# Swapping residues in a nanobody against NedR

The target was the putative transcriptional regulatory protein NedR from an unclassified Arthrobacter.

Target sequence, possibly a single domain: MDVRQALESGLIGSSMDVMTAEQLALIEEAVKRMEELAASGENFVAADAEFHRRLFEPLNNELLINLMGVFWKVYRKIHVEIGSDNEDLVATAAMHRSIYTAVATGDKLAAAELLNRHFDGIRRRISEAVAV

Starting nanobody, numbered sequentially rather than by antibody convention: QVQLQESGGGLVQPGGSLRLSCAASGTISKYDAMGWYRQAPGKERELVASILSPTVIIYAESVEGRFTISRDNVKNTLYLQMNSLKPEDTAMYYCRDEIDDSWGQGTQVTVSS

Backbone model:
Amino acid sequence: MDVRQALESGLIGSSMDVMTAEQLALIEEAVKRMEELAASGENFVAADAEFHRRLFEPLNNELLINLMGVFWKVYRKIHVEIGSDNEDLVATAAMHRSIYTAVATGDKLAAAELLNRHFDGIRRRISEAVAV
Amino acid sequence: QVQLQESGGGLVQPGGSLRLSCAASGTISKYDAMGWYRQAPGKERELVASILSPTVIIYAESVEGRFTISRDNVKNTLYLQMNSLKPEDTAMYYCRDEIDDSWGQGTQVTVSS
């Protein structure tokens, strides 16, 4: 988790420098899907994976995307085993919307900080699952 | 660390209106989504409305068209305008910073004839 956090928060500014409007729209599509599924109480594992992949696709780095795919598989297993309640789904979708908004605004420091807060929340949920 | 405080609750007749306020003790990031939740006795807490961005707002179906969420970033205040209130809207209403996972202590809304 620390490696993924460092990669995403460290590279988001560089990705934003080369991001096209079309790429930004695809990122929002993933967020909208998360919001729709959260509103109906359904998980959004696939949309979450697409959000993070699309955030860094502008860098055009296959190794980075493959590494993120590995980290995503670990997260997906833990998320499915913990389950989700409606408040967690809404808050998680809101976190992704906030990251997107910072990216769309061109606010690199906020985007990196929000990604860090996102990973801190994931780390907390993993810690709680292991303690059971 | 920002603290949230709700106000504006009270007793109102069916069909009446109330405006809830949620004041923050400090600056809330413009990127933090803010929301209102409610919990009726014996029920789980549920979403009422959330502002995810300046252009994206989610309402529960049960309140859509009757309630309006808004925020004033200068005053660090979140609002919920509740019109056409029904007995089923009776609940404790909570303000939440969706990103920070901070909650207020709640304000009671009671709708009864």

All structures and binding effects described here were computed, and none was measured.

## Step 1: I57T

The binder's Ile57, in CDR2, had no lasting contact with the target. With threonine in its place the design ranked higher and became the reference, the best design so far, on which the next swaps were made. Thr57 made no lasting contact either, so its contacts did not explain the gain.

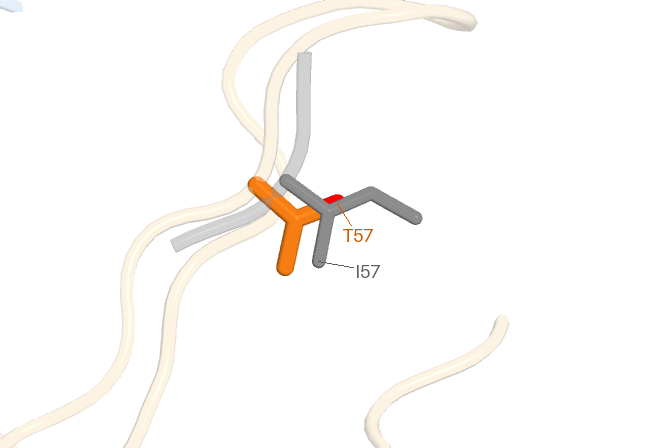
I57T, with no target residue near enough to draw; close-ups show old side chains in gray, new ones in orange and target residues in blue. Here and below, any dashes link polar atoms that lie close in one sampled model; the text goes by what most predictions agree on, which may be fewer bonds.

## Step 2: Y31W + D101E

Tyr31, in CDR1, lay against the target's Thr101, Ala102, Asp107, Ala110 and Leu114. It hydrogen-bonded to Thr105 and Asp107 and made a backbone hydrogen bond to Ser98. Asp101, in CDR3, formed a salt bridge with the target's Arg124.

The pair was predicted to be harmful. Trp31 only grazed Ser98, while Glu101 rested on the target's Ala91 and bridged to Arg124 and Arg125. The likelier cost was the lost tyrosine network, since tryptophan is bulkier and has no hydroxyl, though neither swap was tested alone.

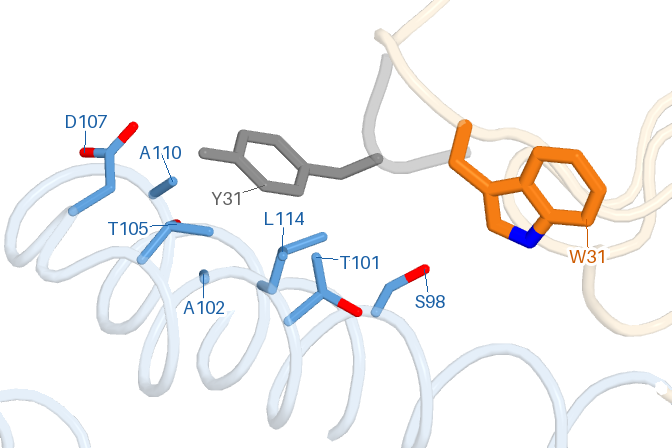
Y31W beside the target's Ser98, Thr101, Ala102, Thr105, Asp107, Ala110 and Leu114.

## Step 3: S53W

Ser53, in CDR2, sat against the target's Arg97. Tryptophan here ranked far lower, and the binder could not be placed with confidence. An indole can stack on arginine, but this spot probably lacked room for so large a ring.

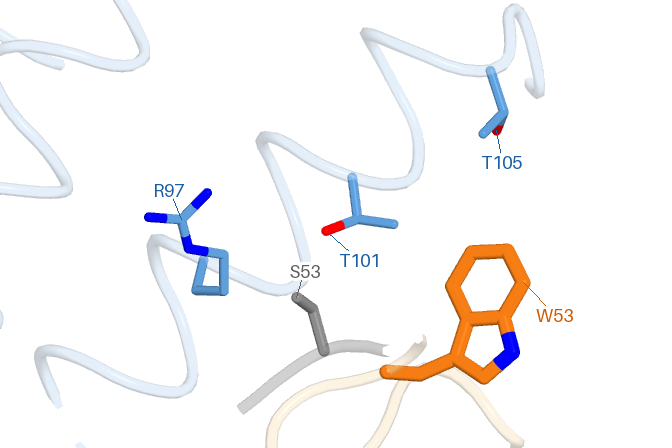
S53W laid onto the earlier pose, near the target's Arg97, Thr101 and Thr105.

## Step 4: Y31N + D100Q

Tyr31 was replaced together with CDR3's Asp100, which in the reference only brushed the target's Arg117. The combination was predicted to be very harmful and gave no reliable complex. Asparagine can hydrogen-bond but offers little surface to the target's Ala110 and Leu114, and glutamine removed a negative charge near an arginine. Either could have contributed.

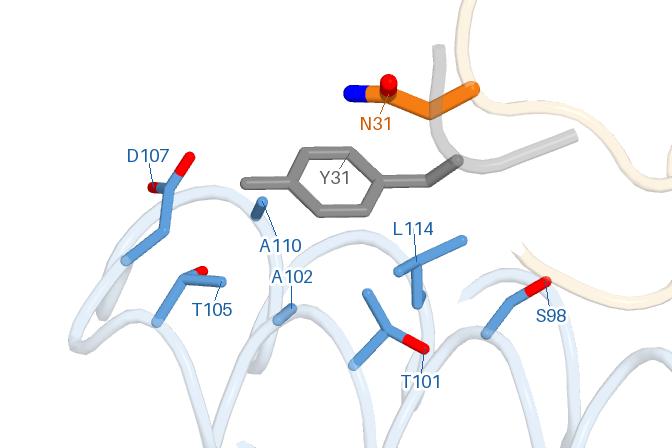
Y31N on the earlier pose, with the target's Ser98, Thr105, Asp107 and Leu114 among the residues drawn.

## Step 5: Y31G + D100S

The same binder positions, one embedded in the interface and one at its edge by the target's Arg117, received glycine and serine. This design ranked far below the reference, with no dependable binding mode. Glycine removed the ring altogether and may have loosened CDR1; the share due to Ser100 was unknown.

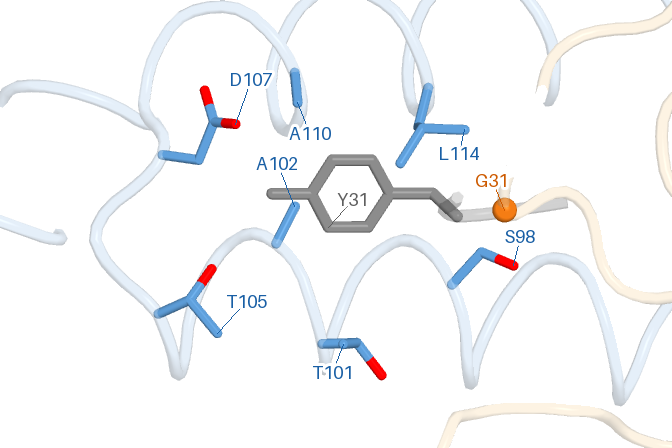
Y31G overlaid on the earlier pose, among target residues including Thr101, Thr105, Asp107 and Leu114.

## Step 6: Y31N + I99T

Asparagine at binder position 31 was now paired with a swap at Ile99, a CDR3 residue nestled against the target's Ala94, Met95 and Ser98. The predicted harm was large, and the binder's placement was uncertain. Threonine keeps isoleucine's branching but is shorter and polar, so both swaps plausibly stripped nonpolar surface from the same target helix.

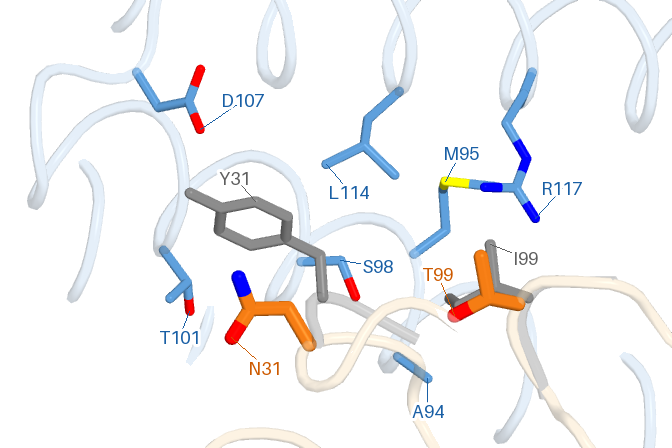
Y31N + I99T on the earlier pose, near the target's Ala94, Met95, Ser98, Thr101, Asp107 and Leu114.

## Step 7: D32F + R96N

Asp32, in CDR1, formed a salt bridge with the target's Arg117, and Arg96, in CDR3, hydrogen-bonded to the backbone of the target's Glu87. Replacing both sent the design far lower in rank, and no credible pose emerged. Phenylalanine cannot form a salt bridge, and asparagine probably fell short of arginine's reach, but the effects could not be separated.

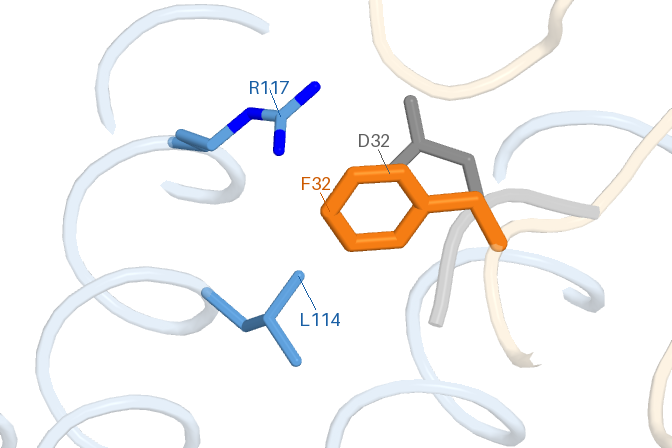
D32F laid onto the earlier pose beside the target's Leu114 and Arg117.

## Step 8: L52Y + E98L

Leu52, in CDR2, fitted against the target's Glu35, Ala94 and Arg97, while Glu98, in CDR3, also leaned on Ala94. Together the swaps were predicted to be strongly harmful, leaving the complex poorly defined. A rigid tyrosine ring may have crowded the space leucine filled, although this step alone could not clear Leu98.

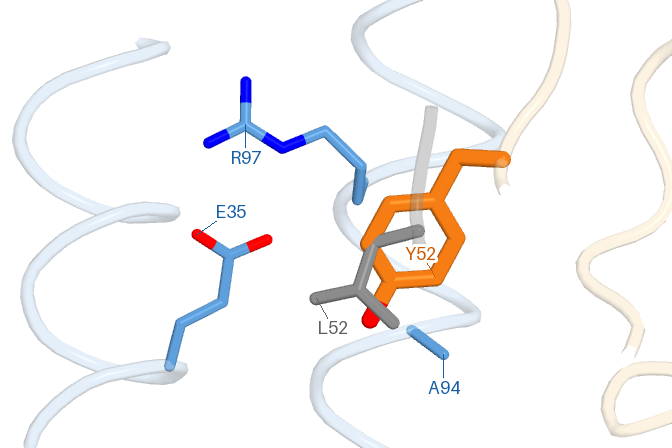
L52Y with the target's Glu35, Ala94 and Arg97.

## Step 9: L52R

Here only the binder's Leu52, with its contacts to the target's Glu35, Ala94 and Arg97, was changed. Arginine ranked far lower and yielded no trustworthy pose. It might have paired with Glu35, but it also brought positive charge toward Arg97. Like tyrosine, it was larger and more polar than leucine, suggesting that the site preferred a compact hydrophobic residue.

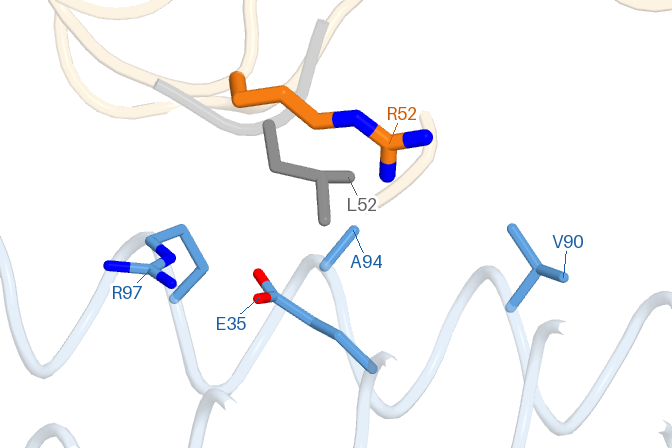
L52R among the target's Glu35, Val90, Ala94 and Arg97.

## Step 10: S53G + E98D

Both swaps trimmed a binder side chain: Ser53 by the target's Arg97, and Glu98 by its Ala94. The result ranked much lower, without a convincing docked arrangement. Glycine may have made CDR2 more flexible, and aspartate offered Ala94 less carbon to touch, but neither effect was isolated here.

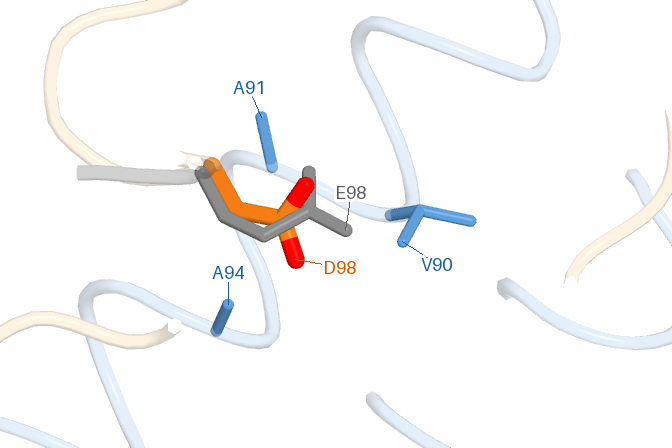
E98D near the target's Val90, Ala91 and Ala94.

## Step 11: R96K + I99T

In CDR3, Arg96 held the backbone of the target's Glu87, and Ile99 covered the target's Ala94, Met95 and Ser98. Although fairly conservative, the pair was predicted to be very harmful, and the pose became unreliable. Lysine kept the charge but lacked arginine's planar spread of hydrogen-bond donors, while threonine reduced hydrophobic cover. Either might have been responsible.

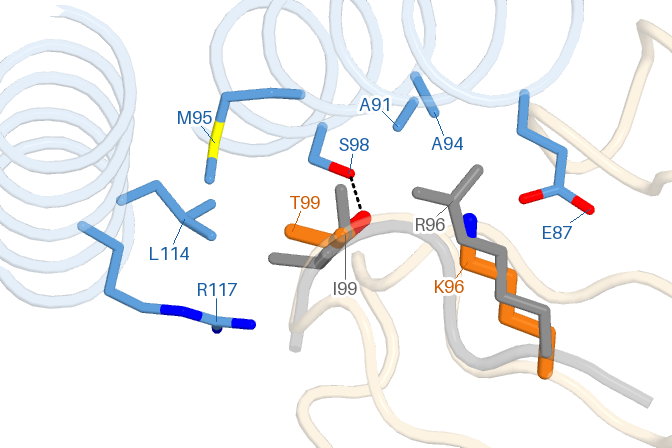
R96K + I99T with target residues including Glu87, Ala94, Met95 and Ser98.

## Step 12: Y31R + D32S

These CDR1 neighbors supplied the ring beside the target's Asp107 and Leu114 and the salt bridge to its Arg117. The variant ranked far lower, and its position on NedR was unresolved. Arginine could in principle pair with Asp107, but a flexible, charged chain probably suited the nonpolar part of the site poorly. Serine also gave up the charge facing Arg117.

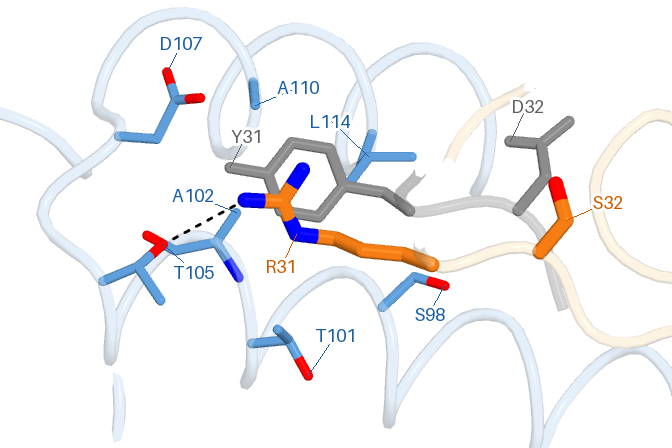
Y31R + D32S beside target residues including Ser98, Thr101, Asp107 and Leu114.

## Step 13: E98D

The binder's Glu98, resting on the target's Ala94, was now shortened on its own. This was predicted to be highly harmful, with no well-supported pose, so it could have accounted for step 10 without help from S53G. Because the charge was unchanged, length probably mattered: aspartate has less nonpolar stem and holds its carboxylate closer in, where it may be harder to solvate.

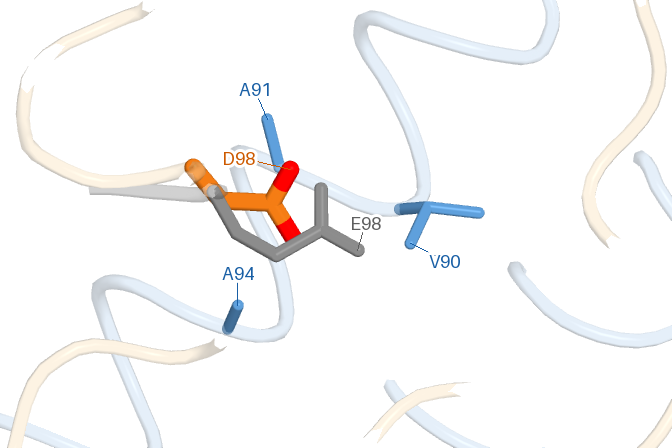
E98D laid onto the earlier pose, with the target's Val90, Ala91 and Ala94.

## Step 14: Y31I + D32Y

These swaps shifted tyrosine along CDR1, replacing both the ring beside the target's Asp107 and the acid paired with its Arg117. The design ranked lower. Ile31 made no persistent contact and Tyr32 merely skimmed the target's Ser98 and Thr101, although the binder's Val56 gained contact with the target's Glu35. A tyrosine next door apparently could not rebuild the original network.

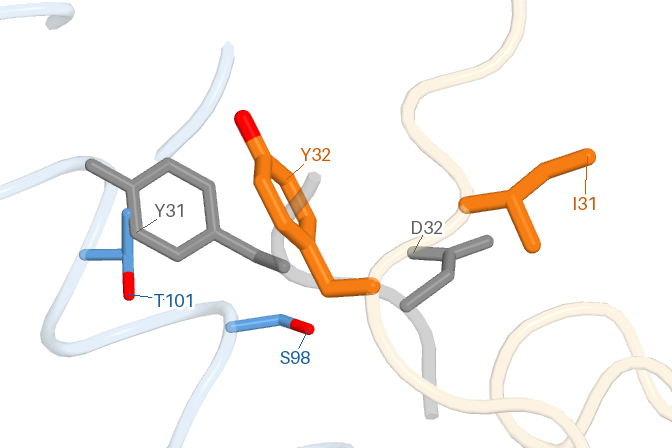
Y31I + D32Y near the target's Ser98 and Thr101, with the old binder laid onto the new pose.

## Step 15: R96F

The binder's Arg96, hydrogen-bonded to the backbone of the target's Glu87, was swapped alone. Phenylalanine was predicted to be severely harmful, and no confident placement was found. Its ring has neither charge nor hydrogen-bond donors. Together with the asparagine and lysine variants, this suggested a need for arginine's long reach and guanidinium group.

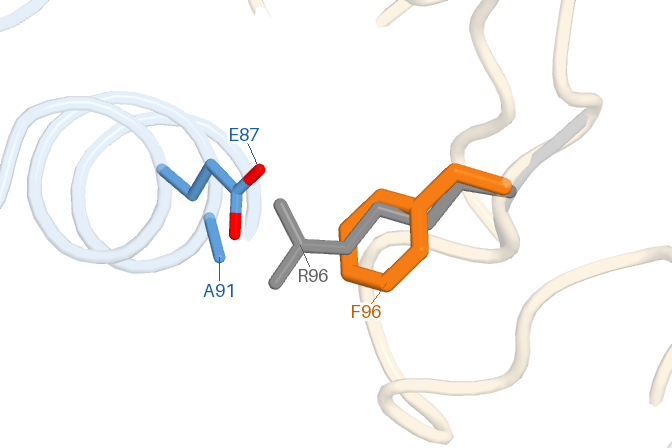
R96F on the earlier pose, beside the target's Glu87 and Ala91.

## Step 16: A33G + E98L

Ala33, in CDR1, lightly touched the target's Ala94 and Ser98, and the binder's Glu98 rested on Ala94. The pair was predicted to be helpful and became the reference.

Gly33 still grazed Ser98, and Leu98 sat on Ala94. In CDR2, Leu52, Val56 and Ile58 gained contact with the target's Ala93, Glu35 and Val90, respectively. Meanwhile Asp32 lost its salt bridge to the target's Arg117, and framework residues Tyr37 and Arg45 let go of the target's Glu87.

Leucine plausibly suited the nonpolar surface better than either acid, and glycine may have made room for the binder to settle differently, but neither swap could be credited alone. Leu98's presence here also pointed toward Tyr52 as the trouble in step 8.

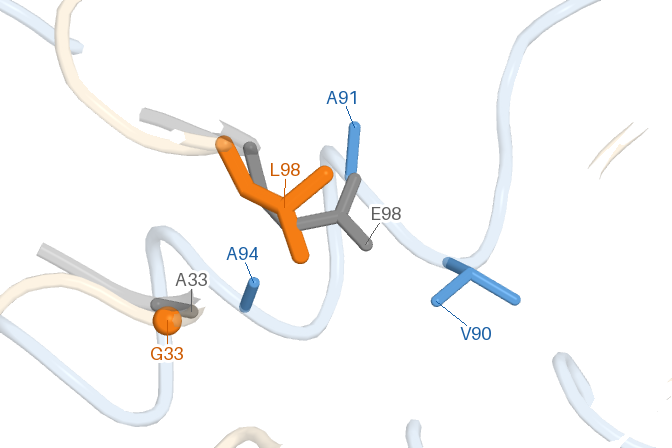
A33G + E98L near the target's Val90, Ala91 and Ala94.

## What NedR wants from a binder

The best design carried A33G + I57T + E98L and ranked far higher than the start, with a moderately confident predicted interface.

Final sequence: QVQLQESGGGLVQPGGSLRLSCAASGTISKYDGMGWYRQAPGKERELVASILSPTVTIYAESVEGRFTISRDNVKNTLYLQMNSLKPEDTAMYYCRDLIDDSWGQGTQVTVSS

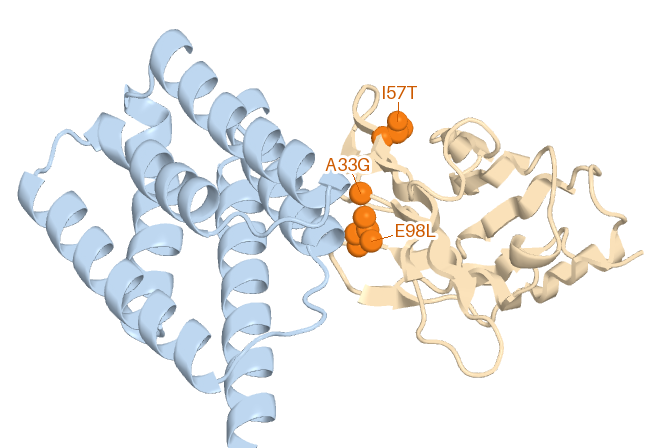
The final complex, with the target pale blue, the binder pale orange and side chains that differ from the start as orange spheres.

The predictions favored a largely hydrophobic grip on the target helix running from Val90 to Thr105. The binder's Leu52, Leu98 and Ile99 converged on the target's Ala94, while Leu47 and Ile58 covered its Val90. CDR2 also reached the target's Glu35 and Ala39, and the small Ser53 sat against its Arg97.

Polar anchors flanked this patch. At binder position 31 the predictions favored tyrosine, with a ring for the target's Ala110 and Leu114 and hydrogen bonds to its Thr105 and Asp107; every replacement ranked lower, though always alongside another swap. At position 96 they favored arginine, which ended in a salt bridge with the target's loop residue Asp88, also hydrogen-bonded by the binder's Tyr37. The salt bridge to the target's Arg117 appeared dispensable in the final design.

The clearest things to avoid, each predicted to be very harmful alone, were arginine at binder position 52, tryptophan at 53, phenylalanine at 96 and aspartate at 98.